# An antibody against the PRC barrel of RimM

A tryptophan one residue from the C terminus is the most distinctive feature of this site on the PRC barrel domain of RimM, a ribosome maturation factor from Leptospira borgpetersenii serovar Hardjo-bovis. The binder is an antibody Fv. The effect of each sequence change is inferred from a model: structures and outcomes alike are computed, not measured.

Target: KDEFYVRDLIGLQAIDEFGKSLNWKLTDIQDNPAHPILVFSKSEEEEILIPFLHVFVGELNLEKKTIVLIQPELWN

Starting Fv: VH: EVQLVESGGGLVQPGGSLRLSCAASGFTIISSLMHWVRQAPGKGLEWVASIYPLADEEYYADSVKGRFTISADTSKNTAYLQMNSLRAEDTAVYYCARTKRRAMAYWGQGTLVTVSS VL: DIQMTQSPSSLSASVGDRVTITCRASQRYDIGNYLAWYQQKPGKAPKLLIYSASRLNSGVPSRFSGSRSGTDFTLTISSLQPEDFATYYCQQYKSFDSSTFGQGTKVEIK

A model of the two together, with the target as the first chain:
């Protein structure tokens, strides 16, 4: 099943498609009419917004606490 | 350090056009939500438009739909507001702002647009 | 459209006073905790004070606090300081396609 509670997703660490850390942590998920928005942070002052869409988001692993972000060179 | 610098304000006649720029530094606008908020003299704040460049999404207040276009040039890290068919009631200081923690945490200094005959 | 109504429109207070400003979402709209408070001084851009209804933005003094009861939101200044005389705005930001500010509350020296 692909269903997750938002609270279970907070804290996931972003990795690329090869497993390398991107050093972004998922801190919030925001509703949006077109799709949810994943809010990632590195520090108090660094934040990026990633659309929760399959073109940007790959596999989630709750046991390893990771989330794959696709093609980070395009938006990082 | 995050900075937002607006430019392009000025005096324009009703029916005219003007393009505002918001040059951003200290972060990349492609994965950010950017806004224009205006304030008429002596009045409160009014949200005008927002852009989320990564998703290619633009949002407008009803008062400006069809007349204003928000855009971004991610290679220049700059957001724009093209204002057409300007009216006297569009007279305001226009602020550029960036979201952090869902709220508008960073604001530019504002640029004044005066629409007058 | 979600309208945000602030109360009062203006108030006069002395240094040291406790100041309370309220903000209410129009009819039946539940904006959750997606409400911010801003301070603005003449000739300056707004400054974010409170986000998520009650969370203090970095660098903002602890005398500022925010709270929510249903669709009613409150900004409180526990002991007013000289630098706090300004206009205060609430803002709902529940969704990217709609953002609405209250009309503002001017806090003046008594």
């Amino acid at each position: 099943k692909d269903e997750f509670y938002v609270r279970d997703l907070i804290g996931l660490q972003a990795i690329d498609e090869f497993g390398k850390s991107l050093n972004w942590k998922l801190t919030d998920i925001q509703d949006n009419p077109a799709h949810p928005i994943l809010v990632f942070s590195k520090s108090e002052e660094e934040e990026i917004l990633i659309p929760f869409l399959h073109v940007f988001v790959g596999e989630l692993n709750l046991e390893k606490k990771t989330i794959v972000l696709i093609q980070p060179e395009l938006w990082n | 350090e995050v900075q937002l610098v607006e430019s392009g304000g000025g005096l324009v006649q009703p029916g005219g056009s003007l393009r505002l720029s918001c040059a951003a530094s200290g972060f990349t606008i492609i994965s950010s939500l950017m806004h224009w908020v205006r304030q008429a003299p002596g009045k409160g704040l009014e949200w005008v438009a927002s852009i989320y460049p990564l998703a290619d999404e633009e949002y407008y207040a009803d008062s400006v739909k069809g007349r204003f276009t928000i855009s971004a040039d991610t290679s220049k890290n700059t957001a724009y507001l093209q204002m057409n068919s300007l009216r006297a009631e569009d007279t305001a200081v226009y602020y550029c702002a960036r979201t952090k923690r869902r709220a508008m945490a960073y604001w530019g200094q504002g640029t004044l647009v005066t629409v007058s005959s | 459209d979600i309208q945000m109504t602030q109360s009062p429109s203006s108030l006069s207070a002395s240094v040291g006073d406790r100041v309370t400003i309220t903000c209410r979402a129009s009819q039946r709209y539940d904006i959750g905790n997606y409400l911010a408070w801003y301070q603005q001084k003449p000739g300056k851009a707004p400054k974010l004070l409170i986000y998520s209804a009650s969370r203090l933005n970095s660098g903002v003094p602890s005398r500022f606090s925010g709270s929510r009861s249903g669709t009613d939101f409150t900004l409180t200044i526990s002991s007013l300081q000289p630098e706090d005389f300004a206009t205060y705005y609430c803002q709902q930001y529940k969704s990217f396609d709609s953002s609405t500010f209250g009309q503002g509350t001017k806090v003046e020296i008594k």

Numbering is sequential along each chain. Antibody residues are labelled heavy or light; all others belong to the target. Each design is compared with its parent, the best design so far.

## CDR-H2 and the hydrophobic patch

The first design changes heavy L to F at position 54 and E to F at 57. The leucine lies against I50, P51, F56 and W75, and the glutamate hydrogen-bonds to H35. What this variant does to predicted binding is reduce it sharply. Both rings find contacts, but the pose shifts and heavy S31 loses its backbone hydrogen bond with L49. Together they may be too bulky for the original fit.

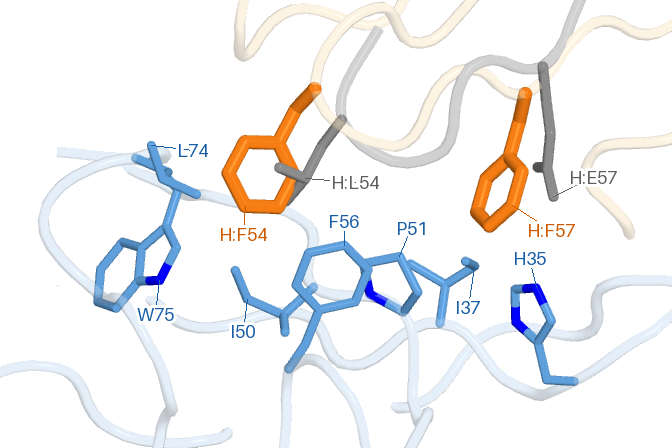
Heavy L to F at 54 and E to F at 57 near H35, P51 and W75, with old side chains gray, new ones orange and target residues blue. These views use one predicted model apiece and draw its polar contacts as dashes; a bond that most other predictions lack is treated as absent in the text.

The next design has heavy L to R at position 33, which grazes L49, and R to N at 102, which forms a salt bridge with D28 and contacts I29 and Q30. When these are introduced, predicted binding declines. The asparagine hydrogen-bonds to Q30 but gives up the salt bridge, while the new arginine brings a probably unwelcome charge beside I37 and L49.

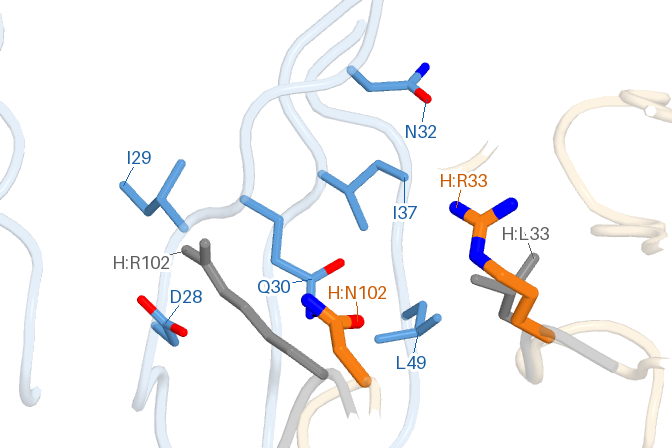
Heavy R to N at 102 and L to R at 33, with D28, Q30 and L49.

Heavy E to H at position 57 replaces the partner of H35, and Y to L at 59 replaces a ring that brushes N32. The predicted call is much weaker binding. No reliable pose emerges, so there are no contacts to explain the loss.

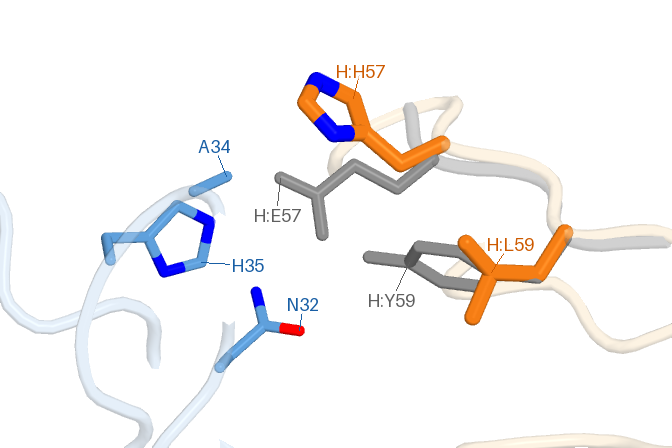
Heavy E to H at 57 and Y to L at 59, laid onto the parent's pose near N32 and H35.

Heavy L to F at position 54, in the patch around F56, now accompanies R to F at 102, the partner of D28. In a word, the prediction is neutral. Heavy F54 trades I50 for L74, and heavy F102 spreads over I37, V39 and L49, perhaps offsetting the lost salt bridge. Since phenylalanine can be accommodated at 54, suspicion for the first design's loss shifts toward 57.

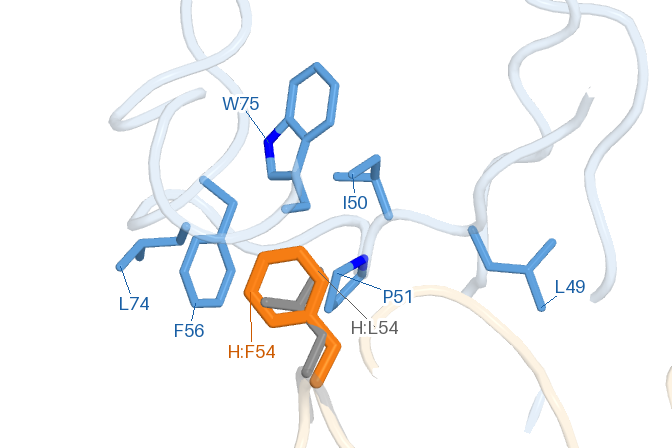
Heavy L to F at 54, with P51, F56, L74 and W75.

Another design makes heavy L to Y at position 33, at the edge of L49, and L to A at 54, against I50, P51, F56 and W75. Its predicted effect is to weaken binding greatly. The model cannot place it with confidence. Alanine probably leaves the patch uncovered, though the tyrosine could also crowd the interface.

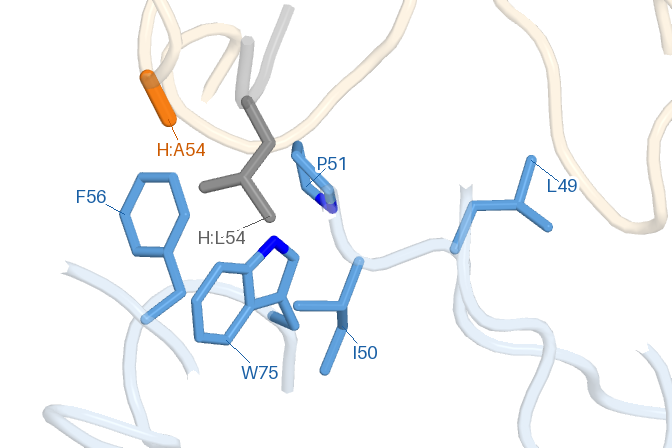
Heavy L to A at 54, with I50, P51, F56 and W75.

## The strand face and its borders

Heavy T to P at position 28 alters a residue that skims W75. With it comes Y to I at 52, where the tyrosine rests on I37, L49 and P51 and hydrogen-bonds to the backbone of L49 and I50. With these in place, predicted binding improves, and this design becomes the parent. The isoleucine keeps only I37 and L49, but heavy S31, L33 and A55 gain packing on W75, L49 and P51 respectively. Closer seating or a proline-stiffened CDR-H1 could be responsible.

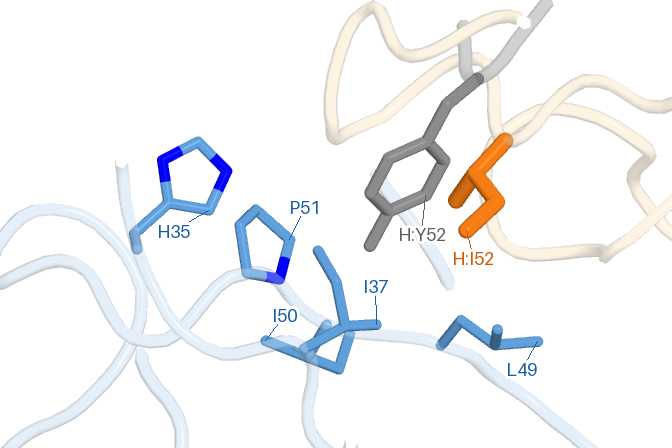
Heavy Y to I at 52, with I37, L49, I50 and P51.

In this parent, heavy T99 hydrogen-bonds to E47 and light Y34 to D28. The substitutions are heavy T to Q at position 99 and light Y to K at 34. The model's call is a large loss of binding. The lysine forms a salt bridge with D28, but the glutamine scarcely reaches E47 and packing is lost elsewhere. An exposed ion pair may be poor compensation.

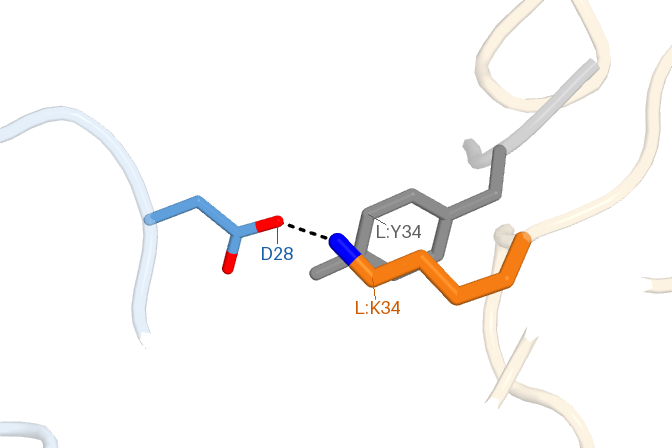
Light Y to K at 34, beside D28.

Heavy R to H at position 101 replaces the salt-bridge partner of E44, and light F to W at 96 enlarges a ring lying on Q30, I37 and L49. Summed up, predicted binding is worse. The tryptophan extends to D31, N32 and V39, while the histidine keeps only hydrogen bonds to the target backbone. Losing positive charge beside an acidic loop is the likelier cost.

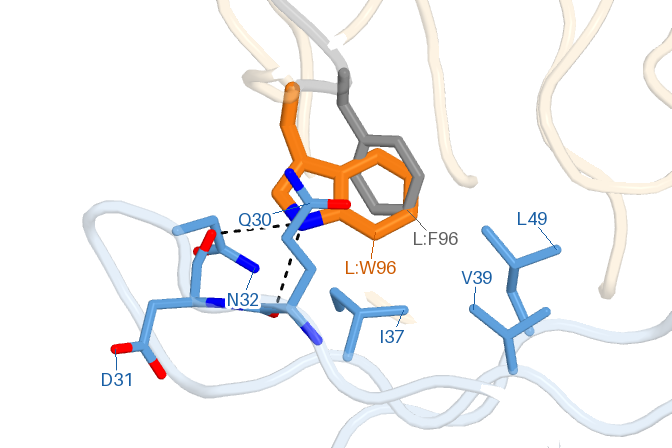
Light F to W at 96, with Q30, N32, I37 and L49.

## Around L49, P51 and H35

Heavy I to F at position 52, over I37 and L49, is paired with Y to Q at 59, on the fringe of N32. What this does to modelled binding is improve it, and both substitutions are carried forward. The phenylalanine also covers I50 and P51, and heavy E57 now hydrogen-bonds to N32 and H35. The glutamine has no lasting contact, so broader nonpolar coverage at 52 is the more direct explanation, though unproven.

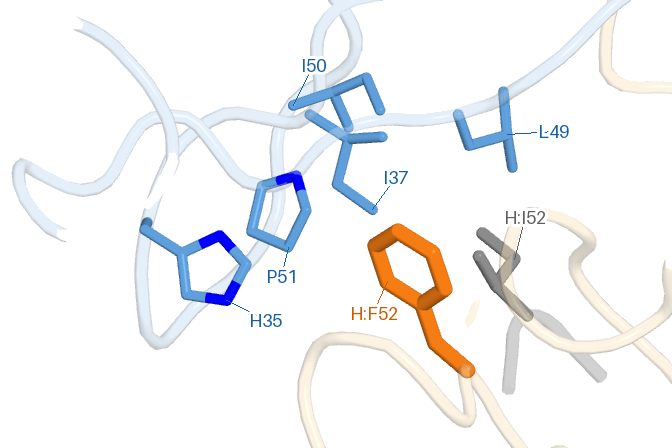
Heavy I to F at 52, with I37, L49, I50 and P51.

The following design takes heavy F to I at position 52, over that same surface, and I to P at 30, which touches L74 and W75. Once they are introduced, predicted binding falls steeply. Position 52 loses I50 and P51, and the proline only grazes L74. Two hydrophobic contact areas shrink together, which probably explains the size of the fall.

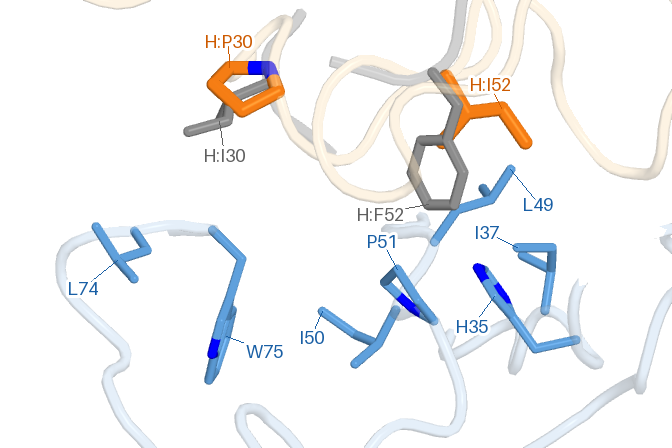
Heavy F to I at 52 and I to P at 30, with I50, P51, L74 and W75.

Heavy F to L at position 52 offers another aliphatic replacement for the ring on I37 and L49 to P51, while Y to R at 106 replaces a hydrogen-bond partner of E45. The predicted call is reduced binding. Leucine also misses I50 and P51, and the arginine finds no stable partner despite the nearby acid. Either loss could matter.

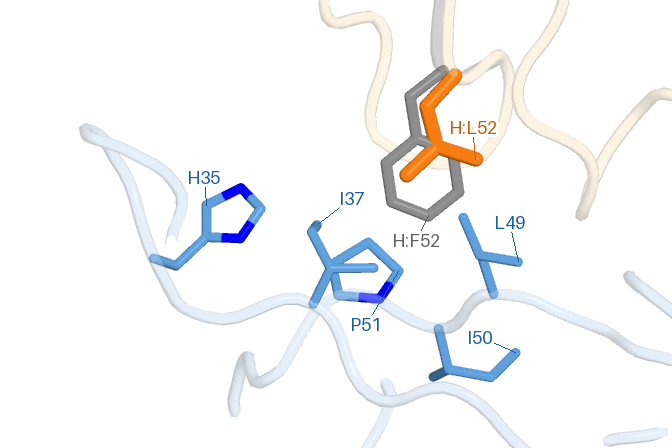
Heavy F to L at 52, with I37, L49, I50 and P51.

Heavy L to G at position 54 removes the side chain facing F56 and W75, and R to K at 102 changes the base paired with D28. The prediction is far worse, with no dependable pose. Lysine keeps the charge, so the glycine is the stronger suspect, echoing the alanine design.

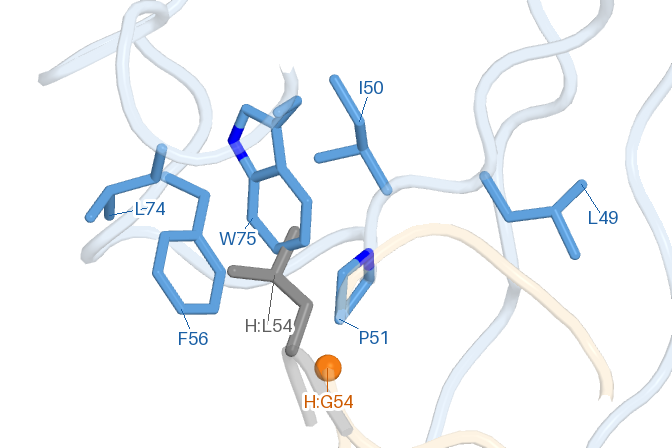
Heavy L to G at 54, with I50, P51, F56 and W75.

Next come heavy S to T at position 32, marginal to L49, and E to D at 57, which bridges N32 and H35. Their computed effect is to reduce binding. The threonine stays marginal, and the aspartate holds N32 but loses H35. The shorter acid seems unable to span both.

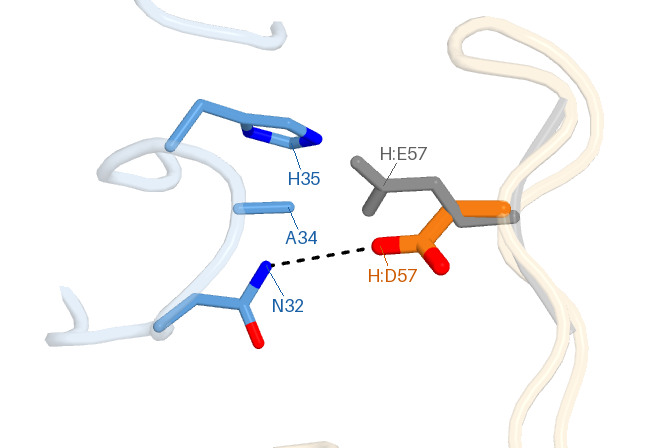
Heavy E to D at 57, with N32, A34 and H35.

## CDR-H3 and the acidic edge

Heavy K100 and R101 engage E44, E45 and E47 through salt bridges and backbone hydrogen bonds. When K to P at position 100 and R to Y at 101 enter the parent, predicted binding drops heavily. No trustworthy pose remains. Two positive charges are gone from beside three glutamates, and proline may also distort the loop.

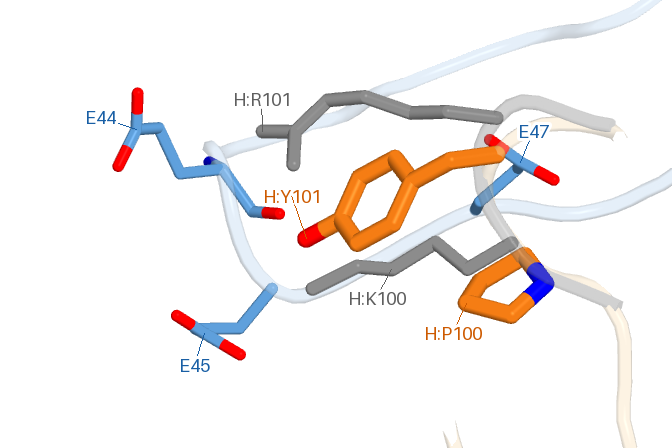
Heavy K to P at 100 and R to Y at 101, laid onto the parent's pose near E44, E45 and E47.

Heavy F to I at position 52, on the strand face around L49, is combined with R to L at 102, opposite D28. The model calls this weaker binding. The isoleucine touches only I37. The leucine meets D28, Q30 and V39, but neither forms a salt bridge nor reaches I37 and L49 as phenylalanine does. Both changes plausibly contribute.

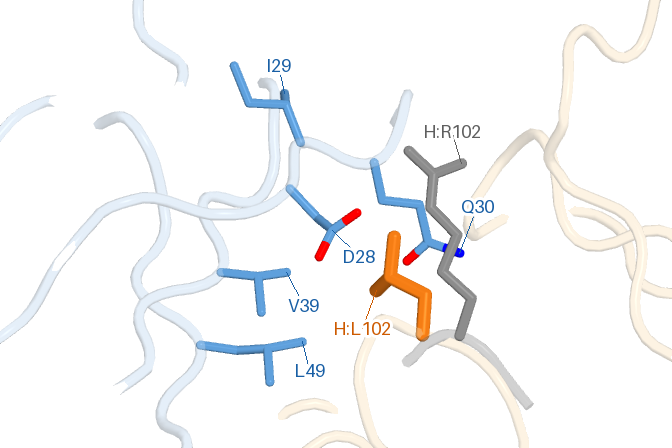
Heavy R to L at 102, with D28, Q30 and V39.

Heavy K to V at position 100 replaces a lysine that bonds to E44 and E45 and lies on E47. Light F to W at 96 replaces a ring that now touches only N32. In a word, the prediction is better, and this design becomes the parent. The valine packs on E45 and E47, while heavy R101 takes over the salt bridge to E45. The tryptophan hydrogen-bonds to N32 and reaches I37. Credit cannot be divided, but the lysine's charge appears dispensable while heavy R101 remains.

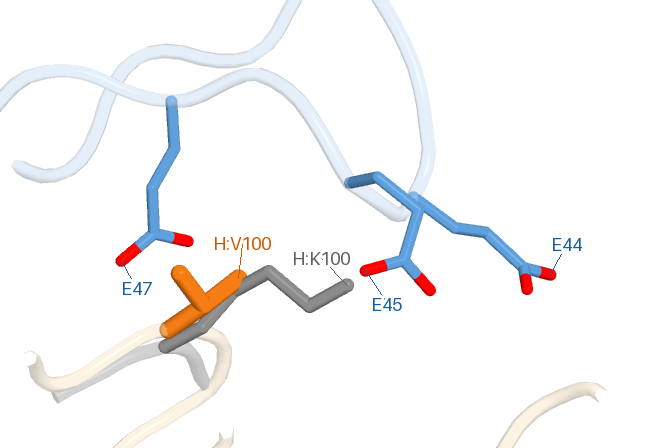
Heavy K to V at 100, with E44, E45 and E47.

Heavy V to I at position 100 enlarges the side chain on E45 and E47, and R to F at 102 again replaces the partner of D28. What this does to predicted binding is essentially nothing, and the parent stays. The isoleucine keeps the valine's contacts, and the phenylalanine covers Q30, I37, V39 and L49. Once more, nonpolar packing seems to balance the lost salt bridge.

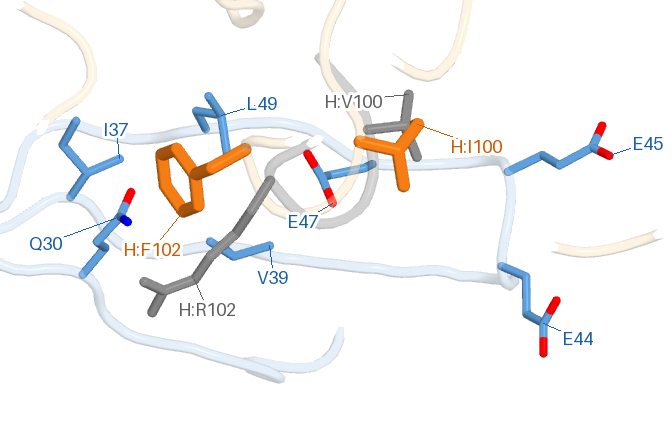
Heavy R to F at 102 and V to I at 100, with Q30, I37, E45, E47 and L49.

## The whole interface

The best design carries heavy T to P at position 28, Y to F at 52, Y to Q at 59 and K to V at 100, with light F to W at 96. It is predicted to bind far better than the start, with a confidently modelled interface.

Final Fv: VH: EVQLVESGGGLVQPGGSLRLSCAASGFPIISSLMHWVRQAPGKGLEWVASIFPLADEEQYADSVKGRFTISADTSKNTAYLQMNSLRAEDTAVYYCARTVRRAMAYWGQGTLVTVSS VL: DIQMTQSPSSLSASVGDRVTITCRASQRYDIGNYLAWYQQKPGKAPKLLIYSASRLNSGVPSRFSGSRSGTDFTLTISSLQPEDFATYYCQQYKSWDSSTFGQGTKVEIK

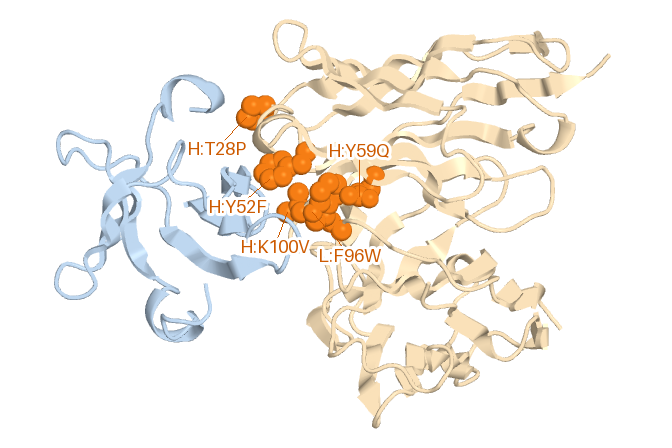
The final complex, with the target pale blue, the binder pale orange and side chains that differ from the start as orange spheres.

The predictions favor a hydrophobic center: phenylalanine at heavy 52 across I37, L49, I50 and P51, a substantial nonpolar residue such as leucine at heavy 54 against F56, and isoleucine at heavy 30 on L74 and W75. Heavy S31 pairs its backbone with L49.

At the borders they favor glutamate at heavy 57, long enough for both N32 and H35, and arginine at heavy 101 beside E44 and E45. Heavy 102 accepts arginine for D28 or phenylalanine for the adjoining nonpolar surface. Heavy 100 can be branched and nonpolar, and tryptophan at light 96 suits N32 and I37.

They discourage tiny residues at heavy 54, exchanging phenylalanine at 52 for an aliphatic residue, replacing the glutamate at 57 or the arginine at 101, and adding positive charge merely because an acid is near. Every design changes two positions, so each of these preferences remains an inference.